Target, a DUF1569 domain-containing protein from Planctomycetia: MKVERRKIDFSDGNAVIDDIQHLHHHGYRRAGNWNLTQICQHLEKTMTGGMDGFGFRLPWILRKTVIQWAFDRALKKRSLPAGAPTLKMLRPADVDAAAGDADEDEAVINACIAAVRRAQDFPGPMKDYPLLEDPPVDRWRDFMWIHAAHHLSFLVPRDADDSGANS

Starting minibinder: SKREEIIELLIRLIRVLLRILKKNPEDPEDIIKAIIAALVVLREVTNGEESGESDEDLEIIIEILRIIITQYRHALDELDDDDDSDSSQ

A model of the two together, with the target as the first chain:
Amino acid sequence: MKVERRKIDFSDGNAVIDDIQHLHHHGYRRAGNWNLTQICQHLEKTMTGGMDGFGFRLPWILRKTVIQWAFDRALKKRSLPAGAPTLKMLRPADVDAAAGDADEDEAVINACIAAVRRAQDFPGPMKDYPLLEDPPVDRWRDFMWIHAAHHLSFLVPRDADDSGANS
Amino acid sequence: SKREEIIELLIRLIRVLLRILKKNPEDPEDIIKAIIAALVVLREVTNGEESGESDEDLEIIIEILRIIITQYRHALDELDDDDDSDSSQ
Repeated sequence: MKVERRKIDFSDGNAVIDDIQHLHHHGYRRAGNWNLTQICQHLEKTMTGGMDGFGFRLPWILRKTVIQWAFDRALKKRSLPAGAPTLKMLRPADVDAAAGDADEDEAVINACIAAVRRAQDFPGPMKDYPLLEDPPVDRWRDFMWIHAAHHLSFLVPRDADDSGANS
Repeated sequence: SKREEIIELLIRLIRVLLRILKKNPEDPEDIIKAIIAALVVLREVTNGEESGESDEDLEIIIEILRIIITQYRHALDELDDDDDSDSSQ
């Protein structure tokens, strides 16, 4: 049976953390190609890159016009298009889940949660490095929540409403 | 080459932006600014301005341009009222 994506929207970092913890502790089915550990690794890299810098620069004029429009549209729609490519530097490891170490998976998930907490409290301003001007940190943060929702929507909790039944 | 791929992606971006502009978008000034920005960068890349960027840096630029084109193509499809059904991941 094919698993269909959830429709989710996160208002803040706590909602992201709660969803990750729920999927981790209660199990899930995959609608896409990444497991929770891989999604967490990707989210961690993306948030950390935004806060610390990606180590490269696009031309200033594209950052102020082309990229700004894309951010504004994603924020307005609260969604990202399916099938967009992932930057190679942000891709998770392709390691076989059966070969994974449970302690190593736990560490990756905890690092992602720590990155979400850091992003929630990140005071800004965003460094001029990814944008020439002082970009609004609150819009970047909202984009991070939209990005998390995009990827986590491919994991569907096994028993989302089962927590209170007969136990 | 990586430069040639960047040139082709910038041309593709400009074409998508022009198609969006033709559909009378809500904020045409933003689309016009994006077209002008892409043209300025296209001129700089075509004129062979070497900024010392590595092949790794150029590959990241290529990947970002592909992502941005996808975003704008999606916006164009919504203006055409086409079904924009994509497969999962």

All structures and binding effects here are computed predictions, not measurements.

## Mutant 1

Q: The starting design is the first reference for comparison. Its R66 only grazes target P85, while its D86 and S88 make no lasting contact. What do R66W, D86Q and S88W do together?

A: The prediction is about level, so the reference stays. The new residues are just as peripheral, and binder I60 loses target M89. Large aromatic side chains probably add little so far from the target surface.

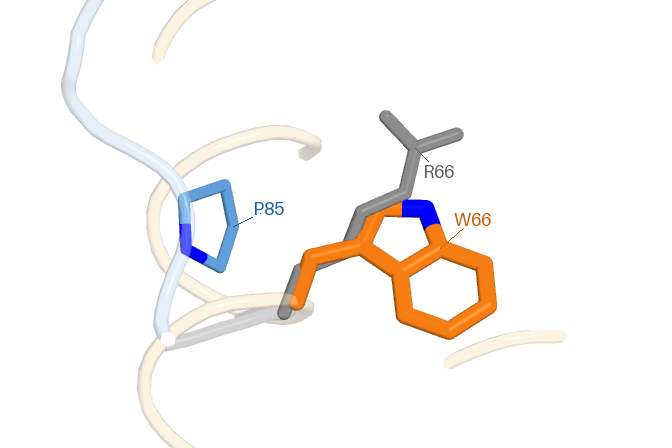
R66W is shown with the old side chain in gray, the new one in orange and target P85 in blue. These views use one predicted model apiece and draw its polar contacts as dashes; the text goes by what most predictions agree on, which may be fewer bonds.

## Mutant 2

Q: Binder L13, in helix 1, rests against target V66, and binder E59, in helix 3, brushes target K88. How does L13R with E59Q fare?

A: It comes out behind in the prediction and is dropped. The mutant cannot be placed reliably on the target. A charge beside a nonpolar valine is a plausible cause, though neither mutation is tested alone.

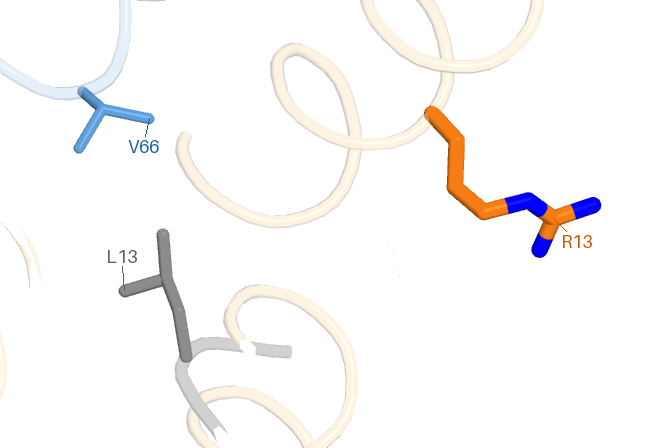
L13R is overlaid on the earlier design's pose, beside target V66.

## Mutant 3

Q: Binder D57, in helix 3, lies just within reach of target G55 and F56. What is the effect of D57Y?

A: The mutant is expected to be a much stronger binder and becomes the reference. Y57 packs against target F56 and hydrogen-bonds to the backbone of target R57, while binder I60 and I64 lose target M89 and F56, respectively. Tyrosine probably helps by spanning a gap that the short aspartate cannot.

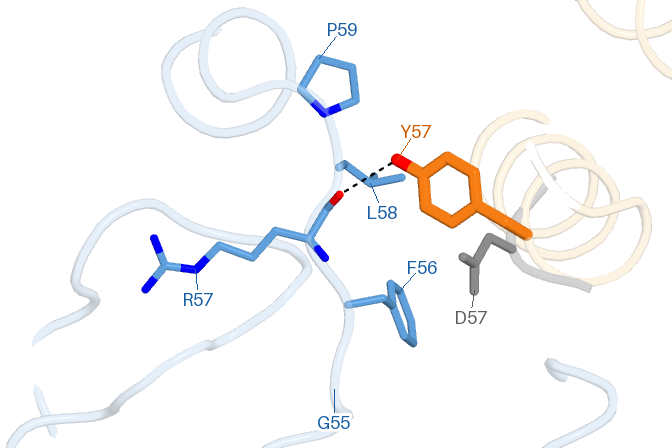
D57Y appears with the target stretch from G55 to P59.

## Mutant 4

Q: Farther along helix 3, binder T70 sits against target P81 and A84. How does T70V compare?

A: The calculation favors it, and V70 joins the reference. Valine keeps both partners, although binder Y57 no longer packs against target F56. Exchanging a hydroxyl for a methyl preserves the branched shape and likely suits these nonpolar neighbors better.

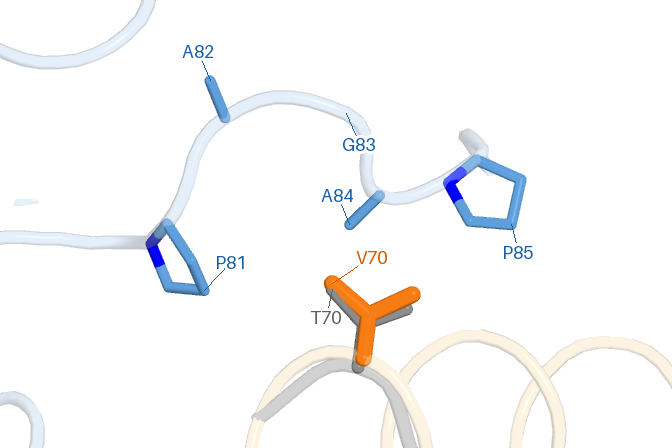
T70V is drawn alongside target residues P81 to P85.

## Mutant 5

Q: In binder helix 3, I64 contacts target L58 and L131, Q71 contacts target A70 and P81, and E78 forms salt bridges with target R73 and K77. What follows from I64F, Q71V and E78D?

A: The trio comes out ahead in the prediction and is carried forward. F64 lies against target L58 and I67, V71 and D78 keep their predecessors' partners, and binder I68 shifts from target I67 to V66. The phenyl ring may fill this hydrophobic patch better, but this mutant alone cannot assign the credit.

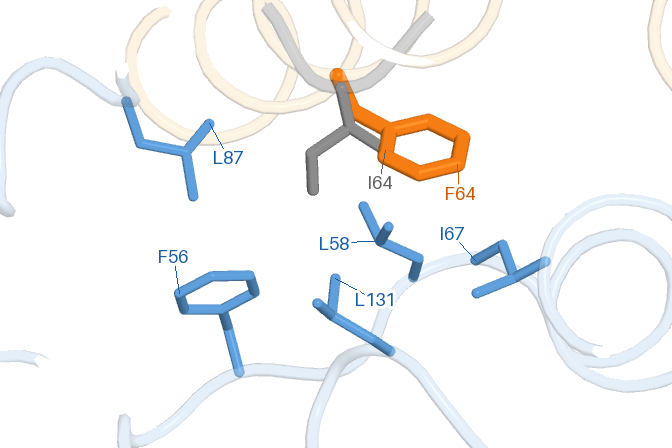
I64F is shown among target F56, L58, I67, L87 and L131.

## Mutant 6

Q: In binder helix 2, A34 touches target V66 and V41 touches target L62. What happens with A34N and V41L?

A: The pair is computed to be favorable, and both enter the reference. N34 meets target T65 and V66 and hydrogen-bonds to the latter's backbone. L41 keeps target L62 and adds P59, which binder I61 now also reaches, while binder I68 loses target V66. The gain could come from the hydrogen bond, the longer leucine or both.

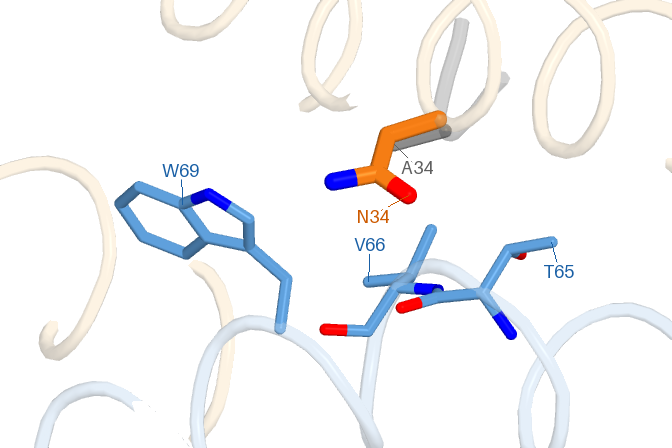
A34N appears with target T65, V66 and W69.

## Mutant 7

Q: Binder Y57 hydrogen-bonds to the backbone of target R57, and binder V71 leans on target P81. How does Y57M with V71Q fare?

A: The calculation disfavors it, so the reference stands. M57 contacts target F56 and L58 without the hydrogen bond, Q71 stays on target P81, and binder L41 loses target P59. The new packing may not repay the missing bond, though the more polar glutamine could also contribute.

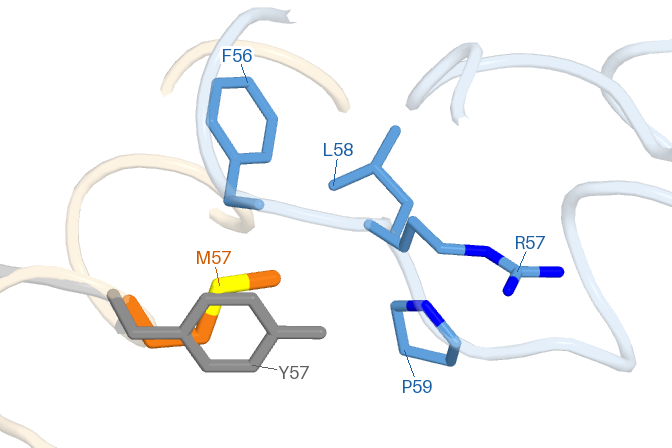
Y57M is drawn with target F56, R57, L58 and P59.

## Mutant 8

Q: Binder F64 nestles among target L58, I67 and L131. What does F64I do by itself?

A: A much weaker binder is expected, and F64 stays. Isoleucine keeps target L58 and L131 but trades target I67 for L87. This suggests that the ring's size and reach matter, and that I64F contributes to the gain in mutant 5.

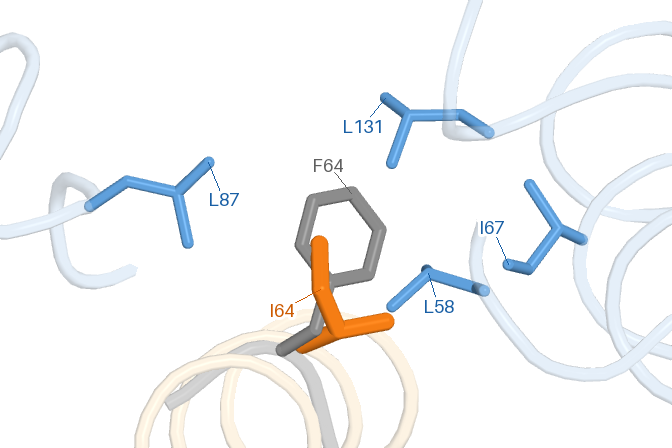
F64I is shown with target L58, I67, L87 and L131.

## Mutant 9

Q: Binder D30, in helix 2, skims target W69. Binder F64 contacts target L58, I67 and L131, and binder D78 pairs with target R73 and K77. What about D30A, F64I and D78E together?

A: This mutant comes out far behind in the prediction and is set aside. Its placement is too uncertain for contacts to be read. F64I could account for the loss, given mutant 8, so little can be inferred about the other mutations.

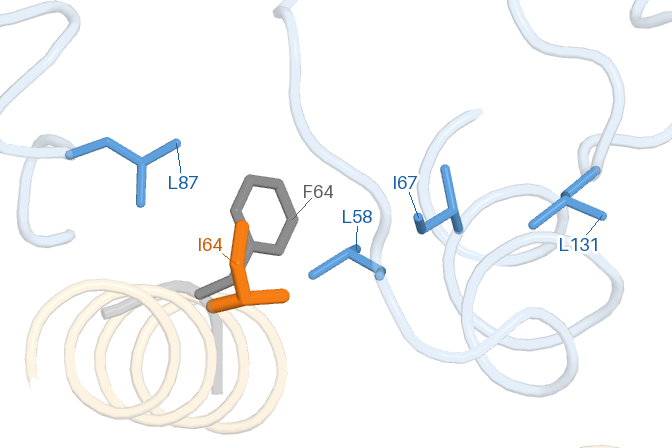
The F64I site is pictured amid target L58, I67, L87 and L131.

## Mutant 10

Q: In binder helix 3, E63 lies along target L87 and K88 and hydrogen-bonds to the K88 backbone. Binder H74 hydrogen-bonds to target R73 and touches target P81. What do E63I and H74W do?

A: They are computed to be unfavorable and are not kept. I63 contacts target P85 and L87, and W74 spreads over target R73, K77, S79, L80 and P81. Nearby packing shifts, with binder F64 exchanging target I67 for F56. Both hydrogen bonds disappear, which may outweigh the broader contact.

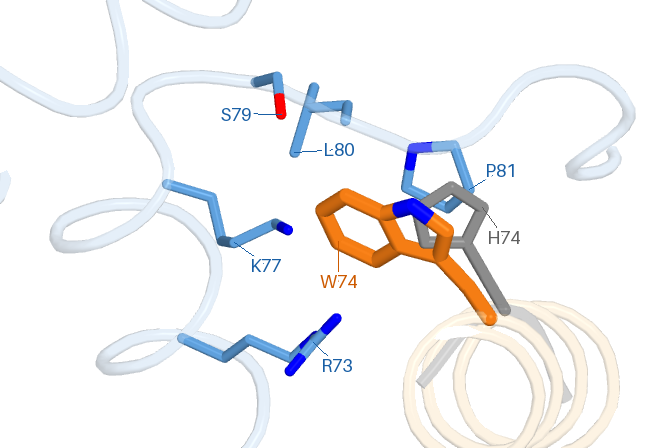
H74W appears with target R73, K77, S79, L80 and P81.

## Mutant 11

Q: Binder V71 touches target P81, while binder Y72 rests on target V66 and W69 and hydrogen-bonds to the V66 backbone. How do V71I and Y72W fare?

A: The calculation strongly disfavors them, leaving the reference unchanged. I71 adds target A70, W72 keeps tyrosine's packing partners without its hydrogen bond, and binder E63 stops packing against target K88. Losing the tyrosine hydroxyl is one plausible cause, and crowding from two larger neighbors is another.

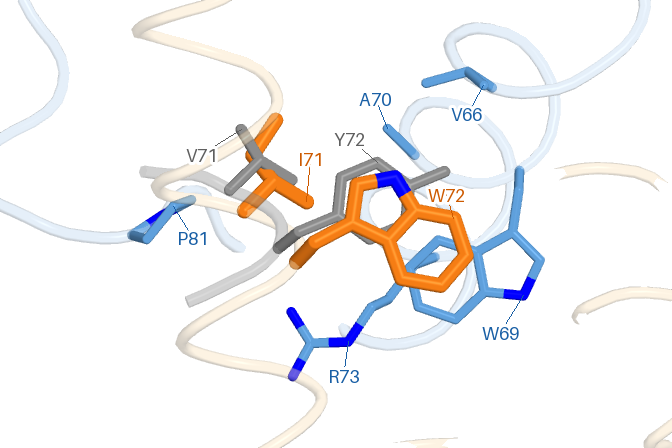
Y72W and V71I are drawn with target V66, W69, A70, R73 and P81.

## Mutant 12

Q: Binder A37, in helix 2, sits against target I61 and T65. What is the effect of A37Y?

A: It is computed to be highly unfavorable, so alanine stays. Y37 has the same partners, but binder N34 loses its hydrogen bond to target V66 and binder L41 loses target P59. The ring probably lacks room and displaces its neighbors along the helix.

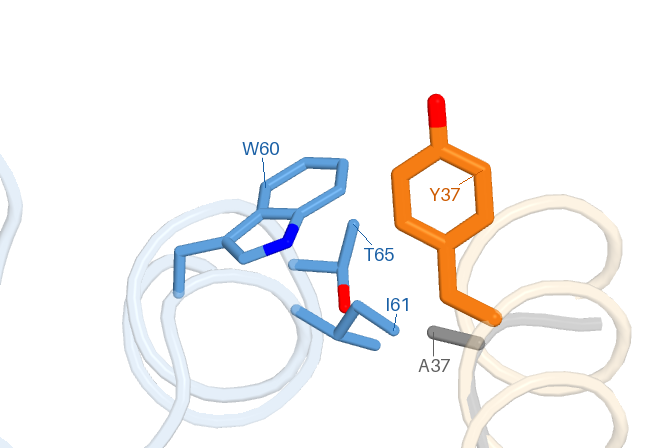
A37Y is shown beside target W60, I61 and T65.

## Mutant 13

Q: Binder A75, in helix 3, contacts target W69 and R73. How does A75V compare?

A: The two come out roughly even in the prediction, and the reference keeps A75. Valine holds the same partners, while binder D30 settles against target W69 and binder Y72 gains target A70. The site seems to tolerate a little more bulk without rewarding it.

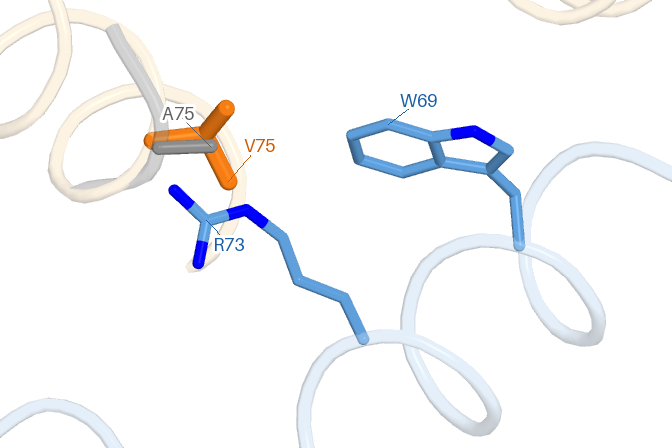
A75V appears with target W69 and R73.

## Mutant 14

Q: Binder N34 contacts target T65 and V66, and binder E63 contacts target L87 and K88, each also hydrogen-bonding to the target backbone. Binder I67 lies against target P85 and L87. What follows from N34T, E63R and I67V?

A: The mutant is expected to be a far weaker binder and is discarded. No dependable bound arrangement emerges. Disrupted hydrogen bonds, a positive charge near target K88 and reduced packing from valine are all possible causes that cannot be separated here.

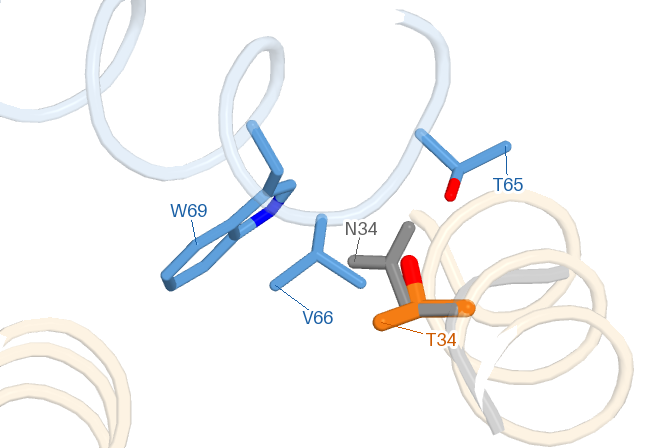
N34T is pictured with target T65, V66 and W69.

## Mutant 15

Q: Binder H74 hydrogen-bonds to target R73 and rests against target P81. What does H74I do?

A: It comes out far behind in the prediction, and histidine is retained. I74 still touches target P81 and binder V70 gains target P85, but the hydrogen bond is gone. Tryptophan also loses this bond in mutant 10, suggesting that packing does not replace histidine's polar role.

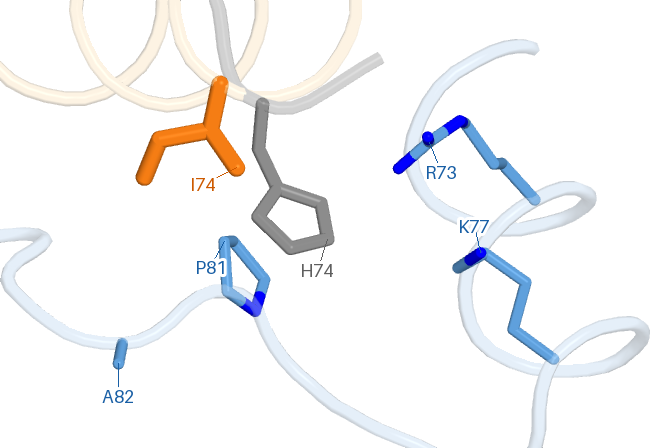
H74I is drawn with target R73, K77, P81 and A82.

## Mutant 16

Q: Binder L41 contacts target P59 and L62, while binder Y57 and E63 hydrogen-bond to the backbones of target R57 and K88, respectively. How do L41K, Y57M and E63S fare together?

A: The set is heavily disfavored by the calculation and is not adopted. Its position on the target is uncertain. Lysine brings charge to a nonpolar patch, and the other mutations may remove both hydrogen bonds, so any of them could contribute.

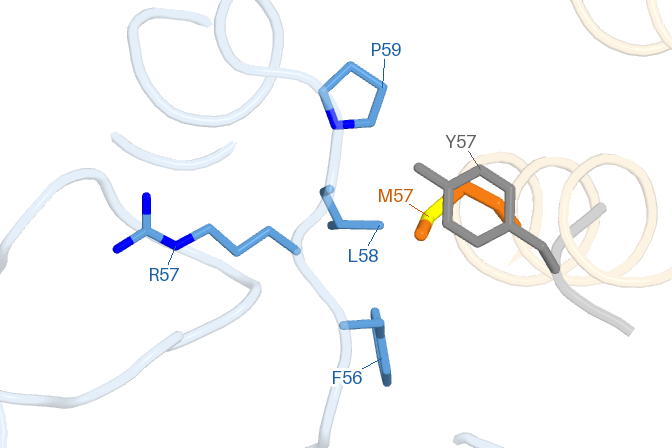
The Y57M site is shown near target F56, R57, L58 and P59.

## Mutant 17

Q: Binder N34 sits against target T65 and V66, hydrogen-bonded to the V66 backbone. What happens with N34W?

A: A much weaker binder is expected, so N34 remains. Tryptophan keeps both neighbors and reaches target W69, but it lacks the hydrogen bond, and binder I31 loses its own contact with that W69. A compact side chain able to bond to the backbone appears to fit better.

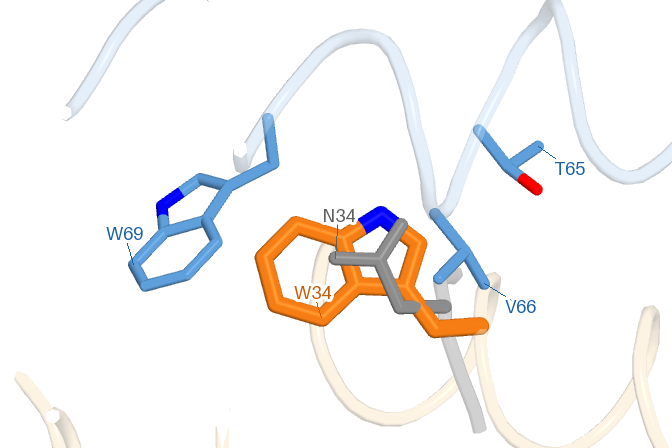
N34W appears beside target T65, V66 and W69.

## Mutant 18

Q: Binder D30 makes only glancing contact with target W69. What is the effect of D30W?

A: It is computed to be strongly unfavorable, and the reference holds. W30 lies across target T65, Q68 and W69, and binder I68 gains target V66. These added contacts do not explain the loss.

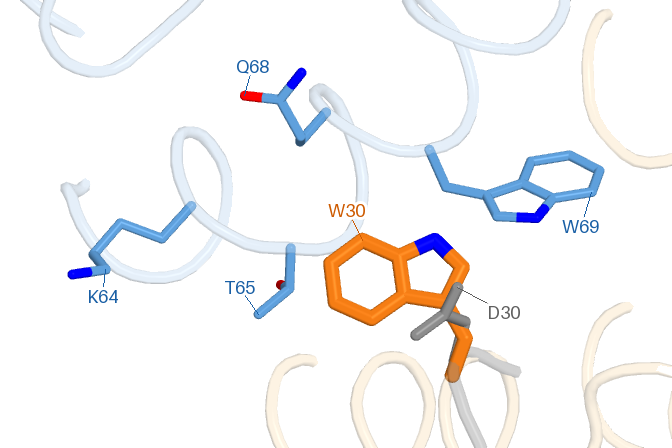
D30W is shown with target K64, T65, Q68 and W69.

## What the target wants

The best design overall is mutant 6, which carries A34N, V41L, D57Y, I64F, T70V, Q71V and E78D. It comes out far ahead of the start in the prediction, with a confidently modeled interface.

Final sequence: SKREEIIELLIRLIRVLLRILKKNPEDPEDIIKNIIAALVLLREVTNGEESGESDEYLEIIIEFLRIIIVVYRHALDDLDDDDDSDSSQ

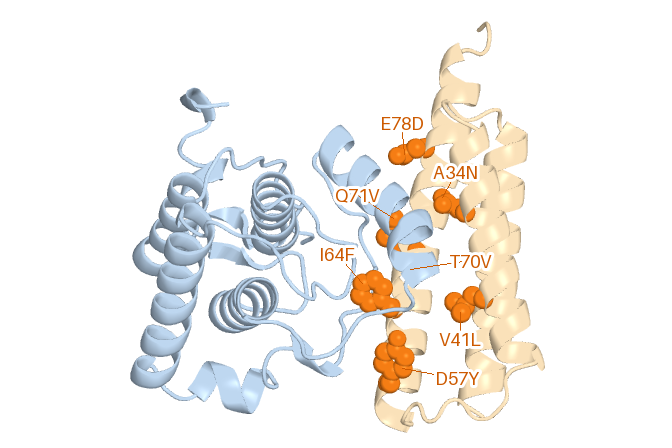
The whole final complex has the target in pale blue, the binder in pale orange and the side chains that differ from the start as orange spheres.

The predictions favor a hydrophobic face built from binder helices 2 and 3. Single mutations support the aromatic F64, against target L58, I67 and L131, and the small nonpolar V70, against target P81 and A84. Binder L41 and V71 extend this face, though neither is tested alone. Position 37 does much better with alanine than tyrosine, whereas position 75 accepts alanine or valine.

They also favor side chains that make specific hydrogen bonds: binder N34 and Y72 to the backbone of target V66, binder Y57 and E63 to the backbones of target R57 and K88, and binder H74 to target R73. The evidence is most direct for N34, Y57 and H74. At binder position 78, either aspartate or glutamate pairs with target R73 and K77.

The calculations argue against bulky aromatics at binder positions 30, 34 and 37, a smaller side chain at 64, and trading hydrogen bonds for extra packing. Less certainly, they disfavor positive charge at binder positions 13, 41 and 63.